# Side-chain changes in an antibody Fv modelled against a YlxR domain protein

The target was a YlxR domain-containing protein from Actinomycetes.

Target sequence: MEPVRTCIGCRQRSEKSALLRVIEVDGRVEPDLSGSAPGRGAWLHPTPECCNEAVKRRAFGRALRAEITNTDTITQRLNG

Starting Fv, numbered sequentially along each chain: VH: EVQLVESGGGLVQPKGSLKLSCAASGFTFSFYNLNWVRQAPGKGLEWVARIIVLGKIVVTYYADSVKDRFTISRDDSQSMLYLQMNNLKTEDTAMYYCVRYEEGYWGQGTSVTVSS VL: DIQMTQSPASLSASVGETVTITCRASGNIDKYLAWFQQKQGKSPQLLVYNANSLADGVPSRFSGSGSGTQYSLKINSLQPEDFGSYYCQHRYFLPFTFGGGTKLEIK

Computed backbone of the complex, before any changes:
């Protein structure tokens, strides 16, 4: 059975291969391009829709259990 | 200095095909998302296609008007962006721009004319 | 899809005047809005991103404002080099649609 994760943007379950893992680094949300960076991660559809919704609802801080002070890196990566 | 240089435009008949290229320099190409935007003669701007690179994952998006006819791709080893255009229509006639939205870099464009 | 309604379509003004161009989105875009200038025969150039942040090298006489669905570009004390076309673009949901443009002409 393929691993399934919940997107923190749209709250839909998807196969892990369709999702981007993100991590917290020094208050920033950053993409985990390897999928295996240590520490707590969260999962996100790599779309502006899901990223912007996660920002609006402050879902990154809740999911990563960290104070998020900067979402510009992830939003630039997906929207820029 | 960031540079984007488009090429491959020209005159083509309806239902024909054309492949556009965009040569990039002055930045680490693999770190940036890229887009094609077009402008019909005397008209406004229309987004066409977008390619996002997230490590091993490549995600592409298309405007409805070109979906299933156009394919955006990239070759990071050569710092090249491409747009394969198939089944061309007269409404595809436009100047085509290669665009890096982050910091607002645009090429000078390559002209495509689809006419019988 | 979110549609951008830009007004006016054309505008005549004299050097030294102040002008305002507006864009209205058909749905909330949360300040994910950019403004571009396009001079005749040239590629567009970024003026403003995120509704109110000036791009590098853009003169301070340009300013952007707005939230929700209503956005404006203001140009104080017009200079001869400011004449041309202006476009807004939202970057909230794909497709990232543009406004219809505003042609700014010398009076």
């Amino acid at each position: 059975m393929e691993p399934v994760r919940t997107c923190i943007g749209c709250r839909q379950r998807s196969e892990k291969s369709a999702l981007l893992r993100v991590i917290e680094v020094d208050g920033r949300v950053e993409p985990d391009l390897s999928g295996s960076a240590p520490g707590r991660g969260a999962w996100l559809h790599p779309t502006p829709e899901c990223c912007n919704e996660a920002v609006k609802r402050r879902a990154f801080g809740r999911a990563l259990r960290a104070e998020i002070t900067n979402t510009d890196t992830i939003t630039q990566r997906l929207n820029g | 200095e960031v540079q984007l240089v488009e090429s491959g435009g020209g005159l083509v008949q309806p239902k024909g095909s054309l492949k556009l290229s965009c040569a990039a320099s002055g930045f680490t190409f693999s770190f940036y998302n890229l887009n094609w935007v077009r402008q019909a003669p005397g008209k406004g701007l229309e987004w066409v296609a977008r390619i996002i690179v997230l490590g091993k994952i490549v995600v592409t998006y298309y405007a409805d008007s070109v979906k299933d006819r156009f394919t955006i791709s990239r070759d990071d080893s050569q710092s090249m962006l491409y747009l394969q255009m198939n089944n061309l229509k007269t409404e595809d006639t436009a100047m085509y721009y290669c665009v890096r939205y982050e910091e607002g870099y645009w090429g000078q464009g390559t002209s495509v004319t689809v006419s019988s | 899809d979110i549609q951008m309604t830009q007004s006016p379509a054309s505008l005549s003004a004299s050097v030294g005047e102040t002008v305002t161009i507006t864009c209205r989105a058909s749905g909330n875009i949360d300040k994910y809005l950019a403004w571009f200038q396009q001079k005749q025969g040239k590629s567009p150039q970024l003026l403003v991103y995120n509704a109110n942040s000036l791009a590098d090298g853009v003169p301070s006489r340009f300013s952007g404002s707005g939230s929700g669905t209503q956005y404006s570009l203001k140009i104080n004390s017009l200079q001869p080099e400011d004449f041309g076309s202006y476009y807004c673009q939202h970057r909230y949901f794909l497709p990232f649609t543009f406004g219809g443009g505003t042609k700014l002409e010398i009076k």

All structures and outcomes below were computed with a structural model and, though plausible, have not been checked by experiment.

Step 1. Changing heavy asparagine 33 to tryptophan, heavy glutamate 102 to glutamine and light tyrosine 92 to leucine was predicted to be severely damaging. In the starting template, heavy Asn33 had hydrogen-bonded to the backbone of target Arg77, heavy Glu102 had rested against target Gln76, and light Tyr92 had both packed and hydrogen-bonded with target Asn52. The variant could not be placed reliably on the target. Tryptophan may have been too bulky, but no change was isolated, and none was kept.

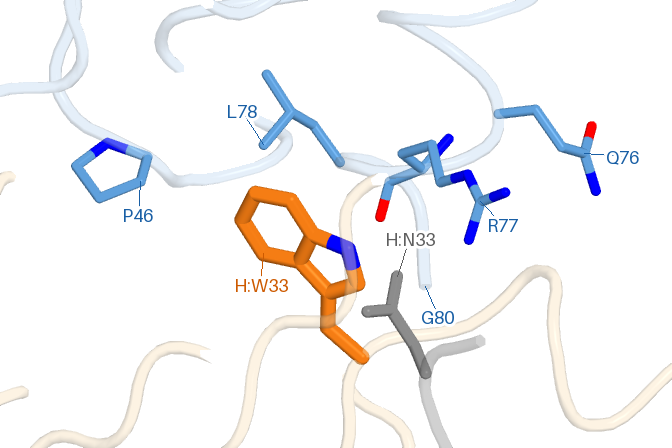
Heavy asparagine 33 to tryptophan, with the old side chain gray, the new one orange, and target residues including Gln76, Arg77 and Leu78 blue. In every panel, a dashed line is a polar contact in that particular model; a bond that most other predictions lack is treated as absent in the text.

Step 2. Heavy leucine 54 to phenylalanine, with heavy glutamate 103 to lysine, was predicted to be tolerated, without net gain. In CDR-H2, Leu54 had lain against target Leu20, Pro46, Arg77 and Leu78, and the larger ring also reached Pro31 and Leu33 in this mostly nonpolar patch. Heavy position 103 made no lasting contact with either charge. Heavy Tyr61 lost its hydrogen bond to the target Pro46 backbone, possibly offsetting the extra packing. The template was unchanged.

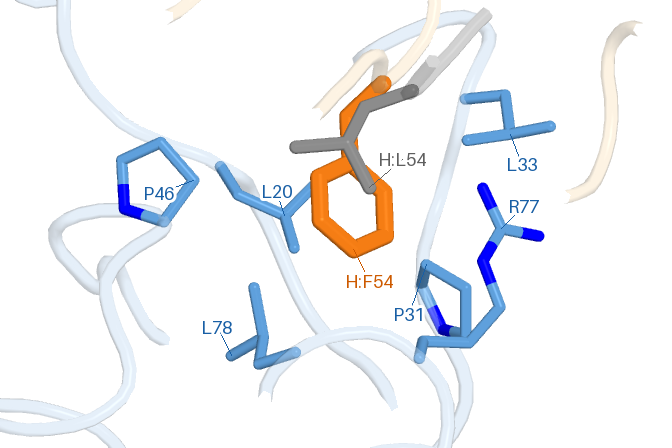
Heavy leucine 54 to phenylalanine, with target Leu20, Pro31, Leu33, Pro46, Arg77 and Leu78.

Step 3. Heavy isoleucine 52 to valine and heavy isoleucine 57 to leucine were together predicted to be advantageous. The smaller Val52 gave up only faint contacts. Ile57 had grazed target Ser17 and Leu19, whereas Leu57 settled against target Leu20 and Pro46. Leucine branches farther from the backbone, which may have suited this surface, although the changes were not tested separately. Both entered the template.

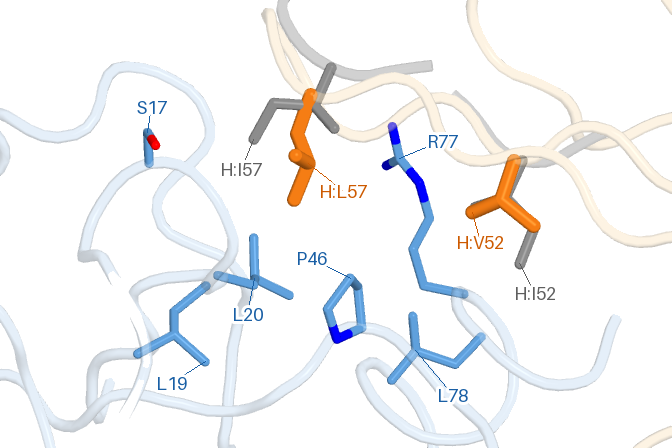
Heavy isoleucine 57 to leucine and isoleucine 52 to valine, with target residues including Ser17, Leu19, Leu20 and Pro46.

Step 4. The single change of light phenylalanine 96 to tyrosine was predicted to be severely damaging. Phe96, in CDR-L3, had packed against target Pro48, and with tyrosine the model found no dependable arrangement of the complex. The added hydroxyl probably lacked either room or a hydrogen-bonding partner. Phenylalanine was retained.

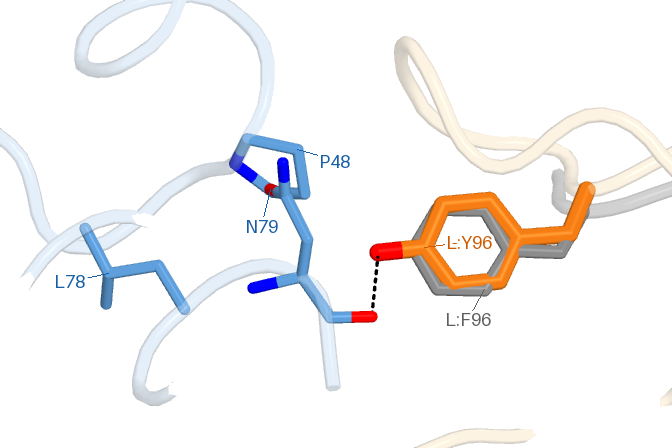
Light phenylalanine 96 to tyrosine, with target Pro48, Leu78 and Asn79.

Step 5. Heavy tyrosine 101 to phenylalanine, also made alone, was predicted to be advantageous. This CDR-H3 ring only brushed target Gly80, both before and after, so its own contacts did not explain the gain. The backbone of light Arg91 acquired a hydrogen bond to target Asn79, suggesting a small adjustment of the interface. Phe101 was carried forward.

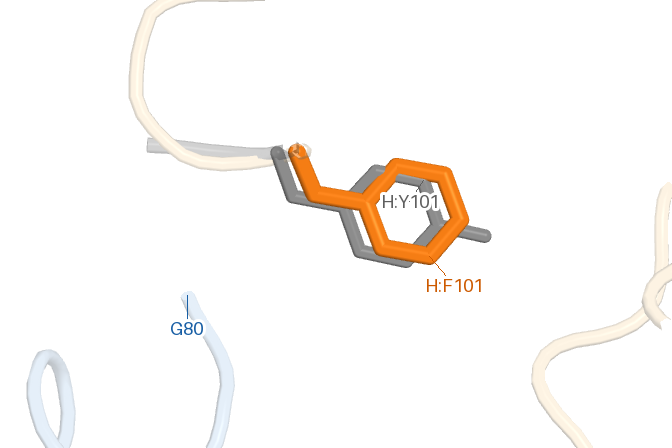
Heavy tyrosine 101 to phenylalanine, with target Gly80.

Step 6. Heavy leucine 54 to phenylalanine, heavy leucine 57 to isoleucine and light phenylalanine 93 to glutamate were predicted to be tolerated as a set, leaving the design about level. Heavy Phe54 again covered more of the nonpolar patch, but heavy Ile57 lost target Pro46. Light Glu93 still lay against target Glu49, now bringing like charges together. Backbone hydrogen bonds from heavy Val53 and light Arg91 also disappeared. Gains and losses may have cancelled, and the template stood.

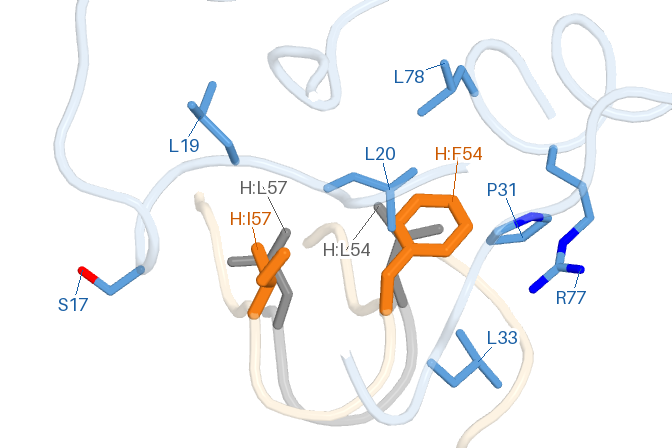
Heavy leucine 54 to phenylalanine and leucine 57 to isoleucine, with target residues including Leu20, Pro31 and Leu33.

Step 7. Changing heavy phenylalanine 31 to aspartate and heavy glutamate 102 to leucine was predicted to be advantageous. Heavy position 31 remained at the fringe of target Arg77, although aspartate offered a complementary charge. Heavy Leu102 kept the contact with target Gly80 and released Gln76, and removing a charge from the interface may have helped. Nearby, heavy Asn33 gained a hydrogen bond to target Arg77, and heavy Arg50 packed against target Asn79. Both changes were adopted, their separate contributions unresolved.

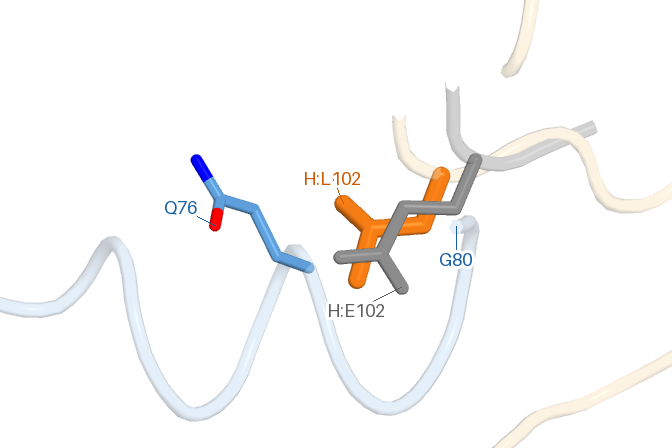
Heavy glutamate 102 to leucine, with target Gln76 and Gly80.

Step 8. For heavy aspartate 31 to glycine with light arginine 91 to serine, the predicted effect was damaging. Light Ser91 preserved the backbone hydrogen bond to target Asn79 but not the packing of the long arginine side chain, and heavy Arg50 also left that residue. Heavy Gly31 stayed marginal to target Arg77, without the charge. Either loss could have mattered, and neither change was kept.

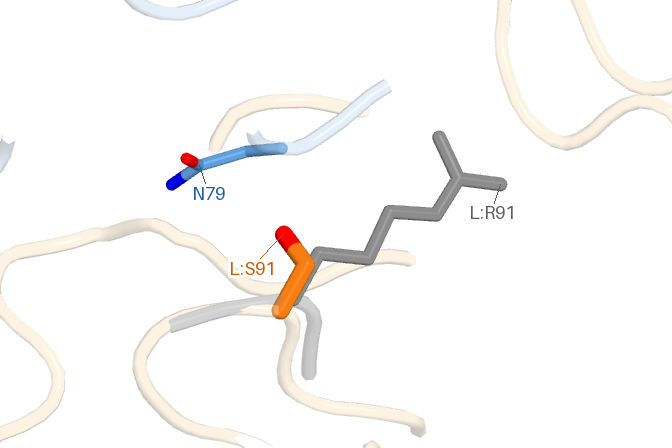
Light arginine 91 to serine, with target Asn79.

Step 9. Heavy leucine 57 to valine, combined with light phenylalanine 93 to alanine, was predicted to be strongly damaging. Heavy Leu57 had touched target Ala18, Leu20 and Pro46, whereas valine made no steady contact. Light Ala93 still met target Glu49. The contacts therefore pointed to valine being too short, though the pairing left this an inference. The template was retained.

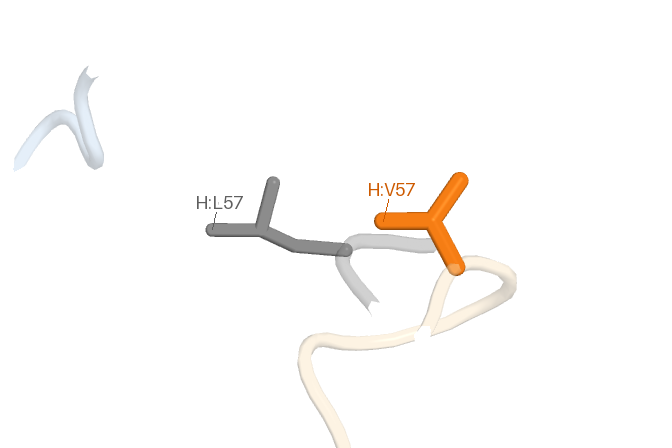
Heavy leucine 57 to valine, with the old binder laid onto the new pose and no target residue close enough to be drawn.

Step 10. Heavy leucine 102 to phenylalanine and light tyrosine 92 to phenylalanine were jointly predicted to be strongly damaging. Heavy Phe102 touched target Gln76 as well as Gly80, and light Phe92 kept both the packing and the backbone hydrogen bond with target Asn52. Only the contact between heavy Arg50 and target Asn79 was lost, which hardly explained so large a decline. Both changes were discarded.

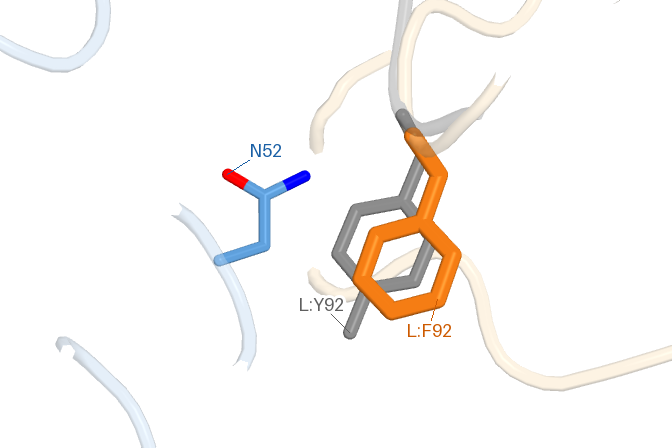
Light tyrosine 92 to phenylalanine, with target Asn52.

Step 11. The pairing of heavy valine 53 to tryptophan with heavy leucine 54 to glutamate was predicted to be severely damaging. Trp53 lost the backbone hydrogen bond to target Arg77 and made no stable contact. Glu54 formed a salt bridge with that arginine but withdrew from target Leu33, Pro46 and Leu78. The ion pair probably could not repay the cost of placing a charge on a nonpolar patch, though tryptophan may have shared responsibility. The template was left as it was.

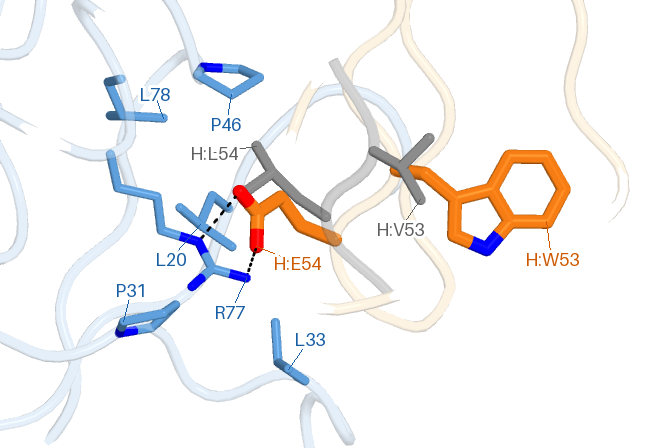
Heavy leucine 54 to glutamate and valine 53 to tryptophan, with target residues including Leu33, Pro46, Arg77 and Leu78.

Step 12. Heavy leucine 54 to phenylalanine, light tyrosine 32 to phenylalanine and light phenylalanine 93 to alanine were predicted to be advantageous in combination. Heavy Phe54 added target Pro31 to its contacts, and heavy Val52, Leu57 and Val59 gained packing against target Pro46, Leu19 and Ala18, respectively. Light Phe32 settled on target Thr75, which tyrosine had only skimmed, while light Ala93 stayed against target Glu49. The broader packing apparently outweighed two lost hydrogen bonds to target Arg77. Heavy Phe54 had brought no net gain in earlier combinations, so it could not be credited alone. All three changes joined the template.

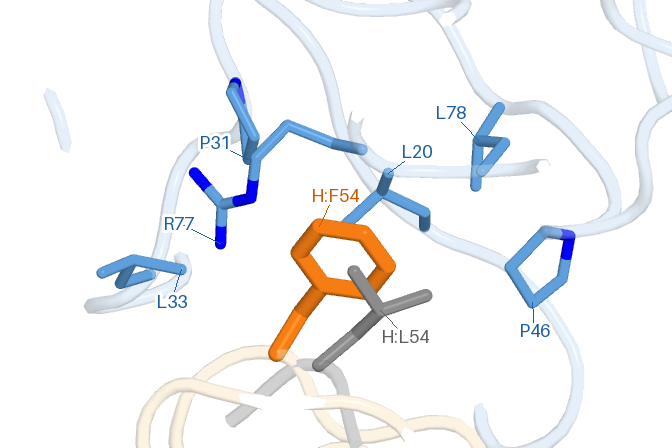
Heavy leucine 54 to phenylalanine, with target Leu20, Pro31, Leu33, Pro46, Arg77 and Leu78.

Step 13. Light tyrosine 92 to histidine was predicted to be tolerated, with no clear difference. Histidine kept the backbone hydrogen bond to target Asn52 but stopped packing against it. Light Phe32 took up contact with that residue, perhaps compensating. Tyrosine remained in the template.

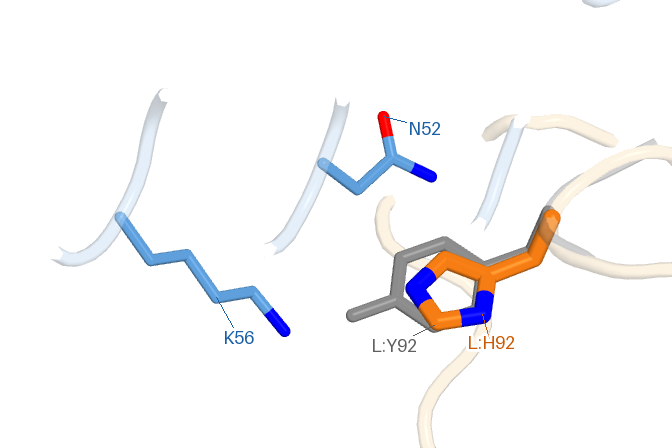
Light tyrosine 92 to histidine, with target Asn52 and Lys56.

Step 14. Changing heavy arginine 50 to phenylalanine and heavy leucine 102 to arginine was predicted to be damaging. Arg50 had hydrogen-bonded to the backbone of target Leu78 and Gly80, where phenylalanine could only pack. Arg102 gained a hydrogen bond to target Gln76 but left Gly80, and heavy Val52 and Phe54 both lost target Pro46. Backbone oxygens at the end of a helix generally favor a positively charged donor, so losing Arg50 was a plausible cause. Neither change was adopted.

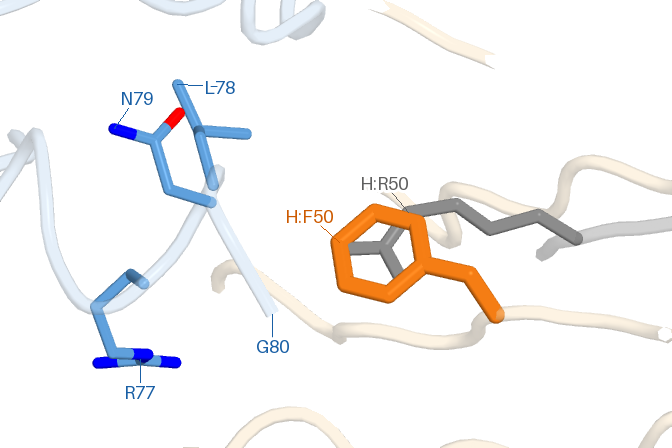
Heavy arginine 50 to phenylalanine, with target Arg77, Leu78, Asn79 and Gly80.

Step 15. Heavy valine 52 to leucine with light phenylalanine 96 to histidine was predicted to be strongly damaging. Packing of heavy Val52 against target Pro46, and of light Phe96 against target Pro48, dwindled to glancing contacts. Heavy Phe54, Leu57 and Val59 each lost a contact too. As in step 4, a more polar ring at light position 96 may have suited the proline poorly, although heavy Leu52 could also have disturbed its loop. The template was retained.

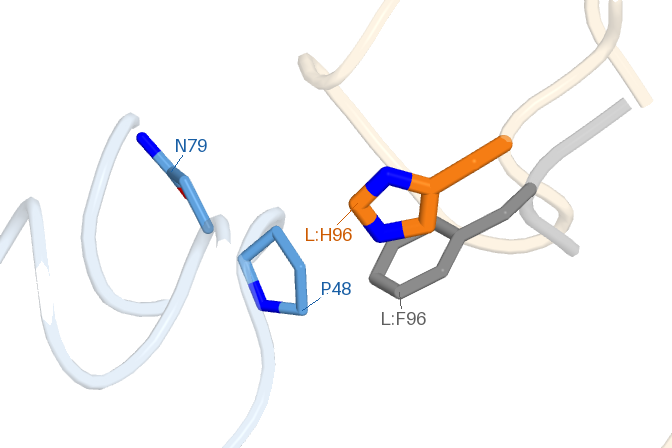
Light phenylalanine 96 to histidine, with target Pro48 and Asn79.

The best design was the template from step 12, predicted to be far better than the start and to have a confidently modelled interface. It carried heavy Asp31, Val52, Phe54, Leu57, Phe101 and Leu102, and light Phe32 and Ala93.

Final sequence: VH: EVQLVESGGGLVQPKGSLKLSCAASGFTFSDYNLNWVRQAPGKGLEWVARIVVFGKLVVTYYADSVKDRFTISRDDSQSMLYLQMNNLKTEDTAMYYCVRFLEGYWGQGTSVTVSS VL: DIQMTQSPASLSASVGETVTITCRASGNIDKFLAWFQQKQGKSPQLLVYNANSLADGVPSRFSGSGSGTQYSLKINSLQPEDFGSYYCQHRYALPFTFGGGTKLEIK

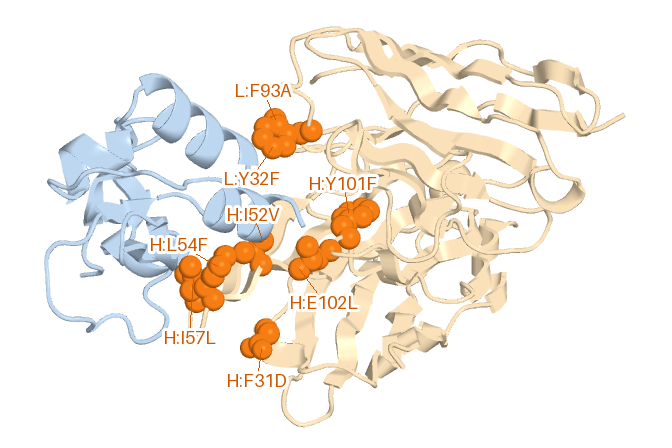
The whole final complex, with the target pale blue, the binder pale orange and the side chains that differ from the start as orange spheres.

Overall, the predictions favored nonpolar CDR-H2 side chains over the target patch around Leu20, Pro31, Leu33, Pro46 and Leu78: phenylalanine or leucine at heavy 54, leucine at heavy 57 and valine at heavy 52. At the target's C-terminal end, they favored heavy Asn33 and Arg50 as hydrogen-bonding partners for the backbone, with heavy Phe101 and Leu102 beside Gly80. In the light chain, the favored arrangement placed Phe96 on target Pro48, Arg91 along target Asn79 and Phe32 on target Thr75. The backbone of light positions 92 and 94 hydrogen-bonded to target Asn52 and Glu49, with tyrosine or histidine acceptable at 92 and alanine sufficient at 93.

The clearest feature to avoid was a hydroxyl on the ring at light 96. Evidence from combined changes also weighed against histidine there, a charge at heavy 54, a shorter side chain at heavy 57, tryptophan at heavy 33 or 53, and removal of the arginine at heavy 50 or light 91.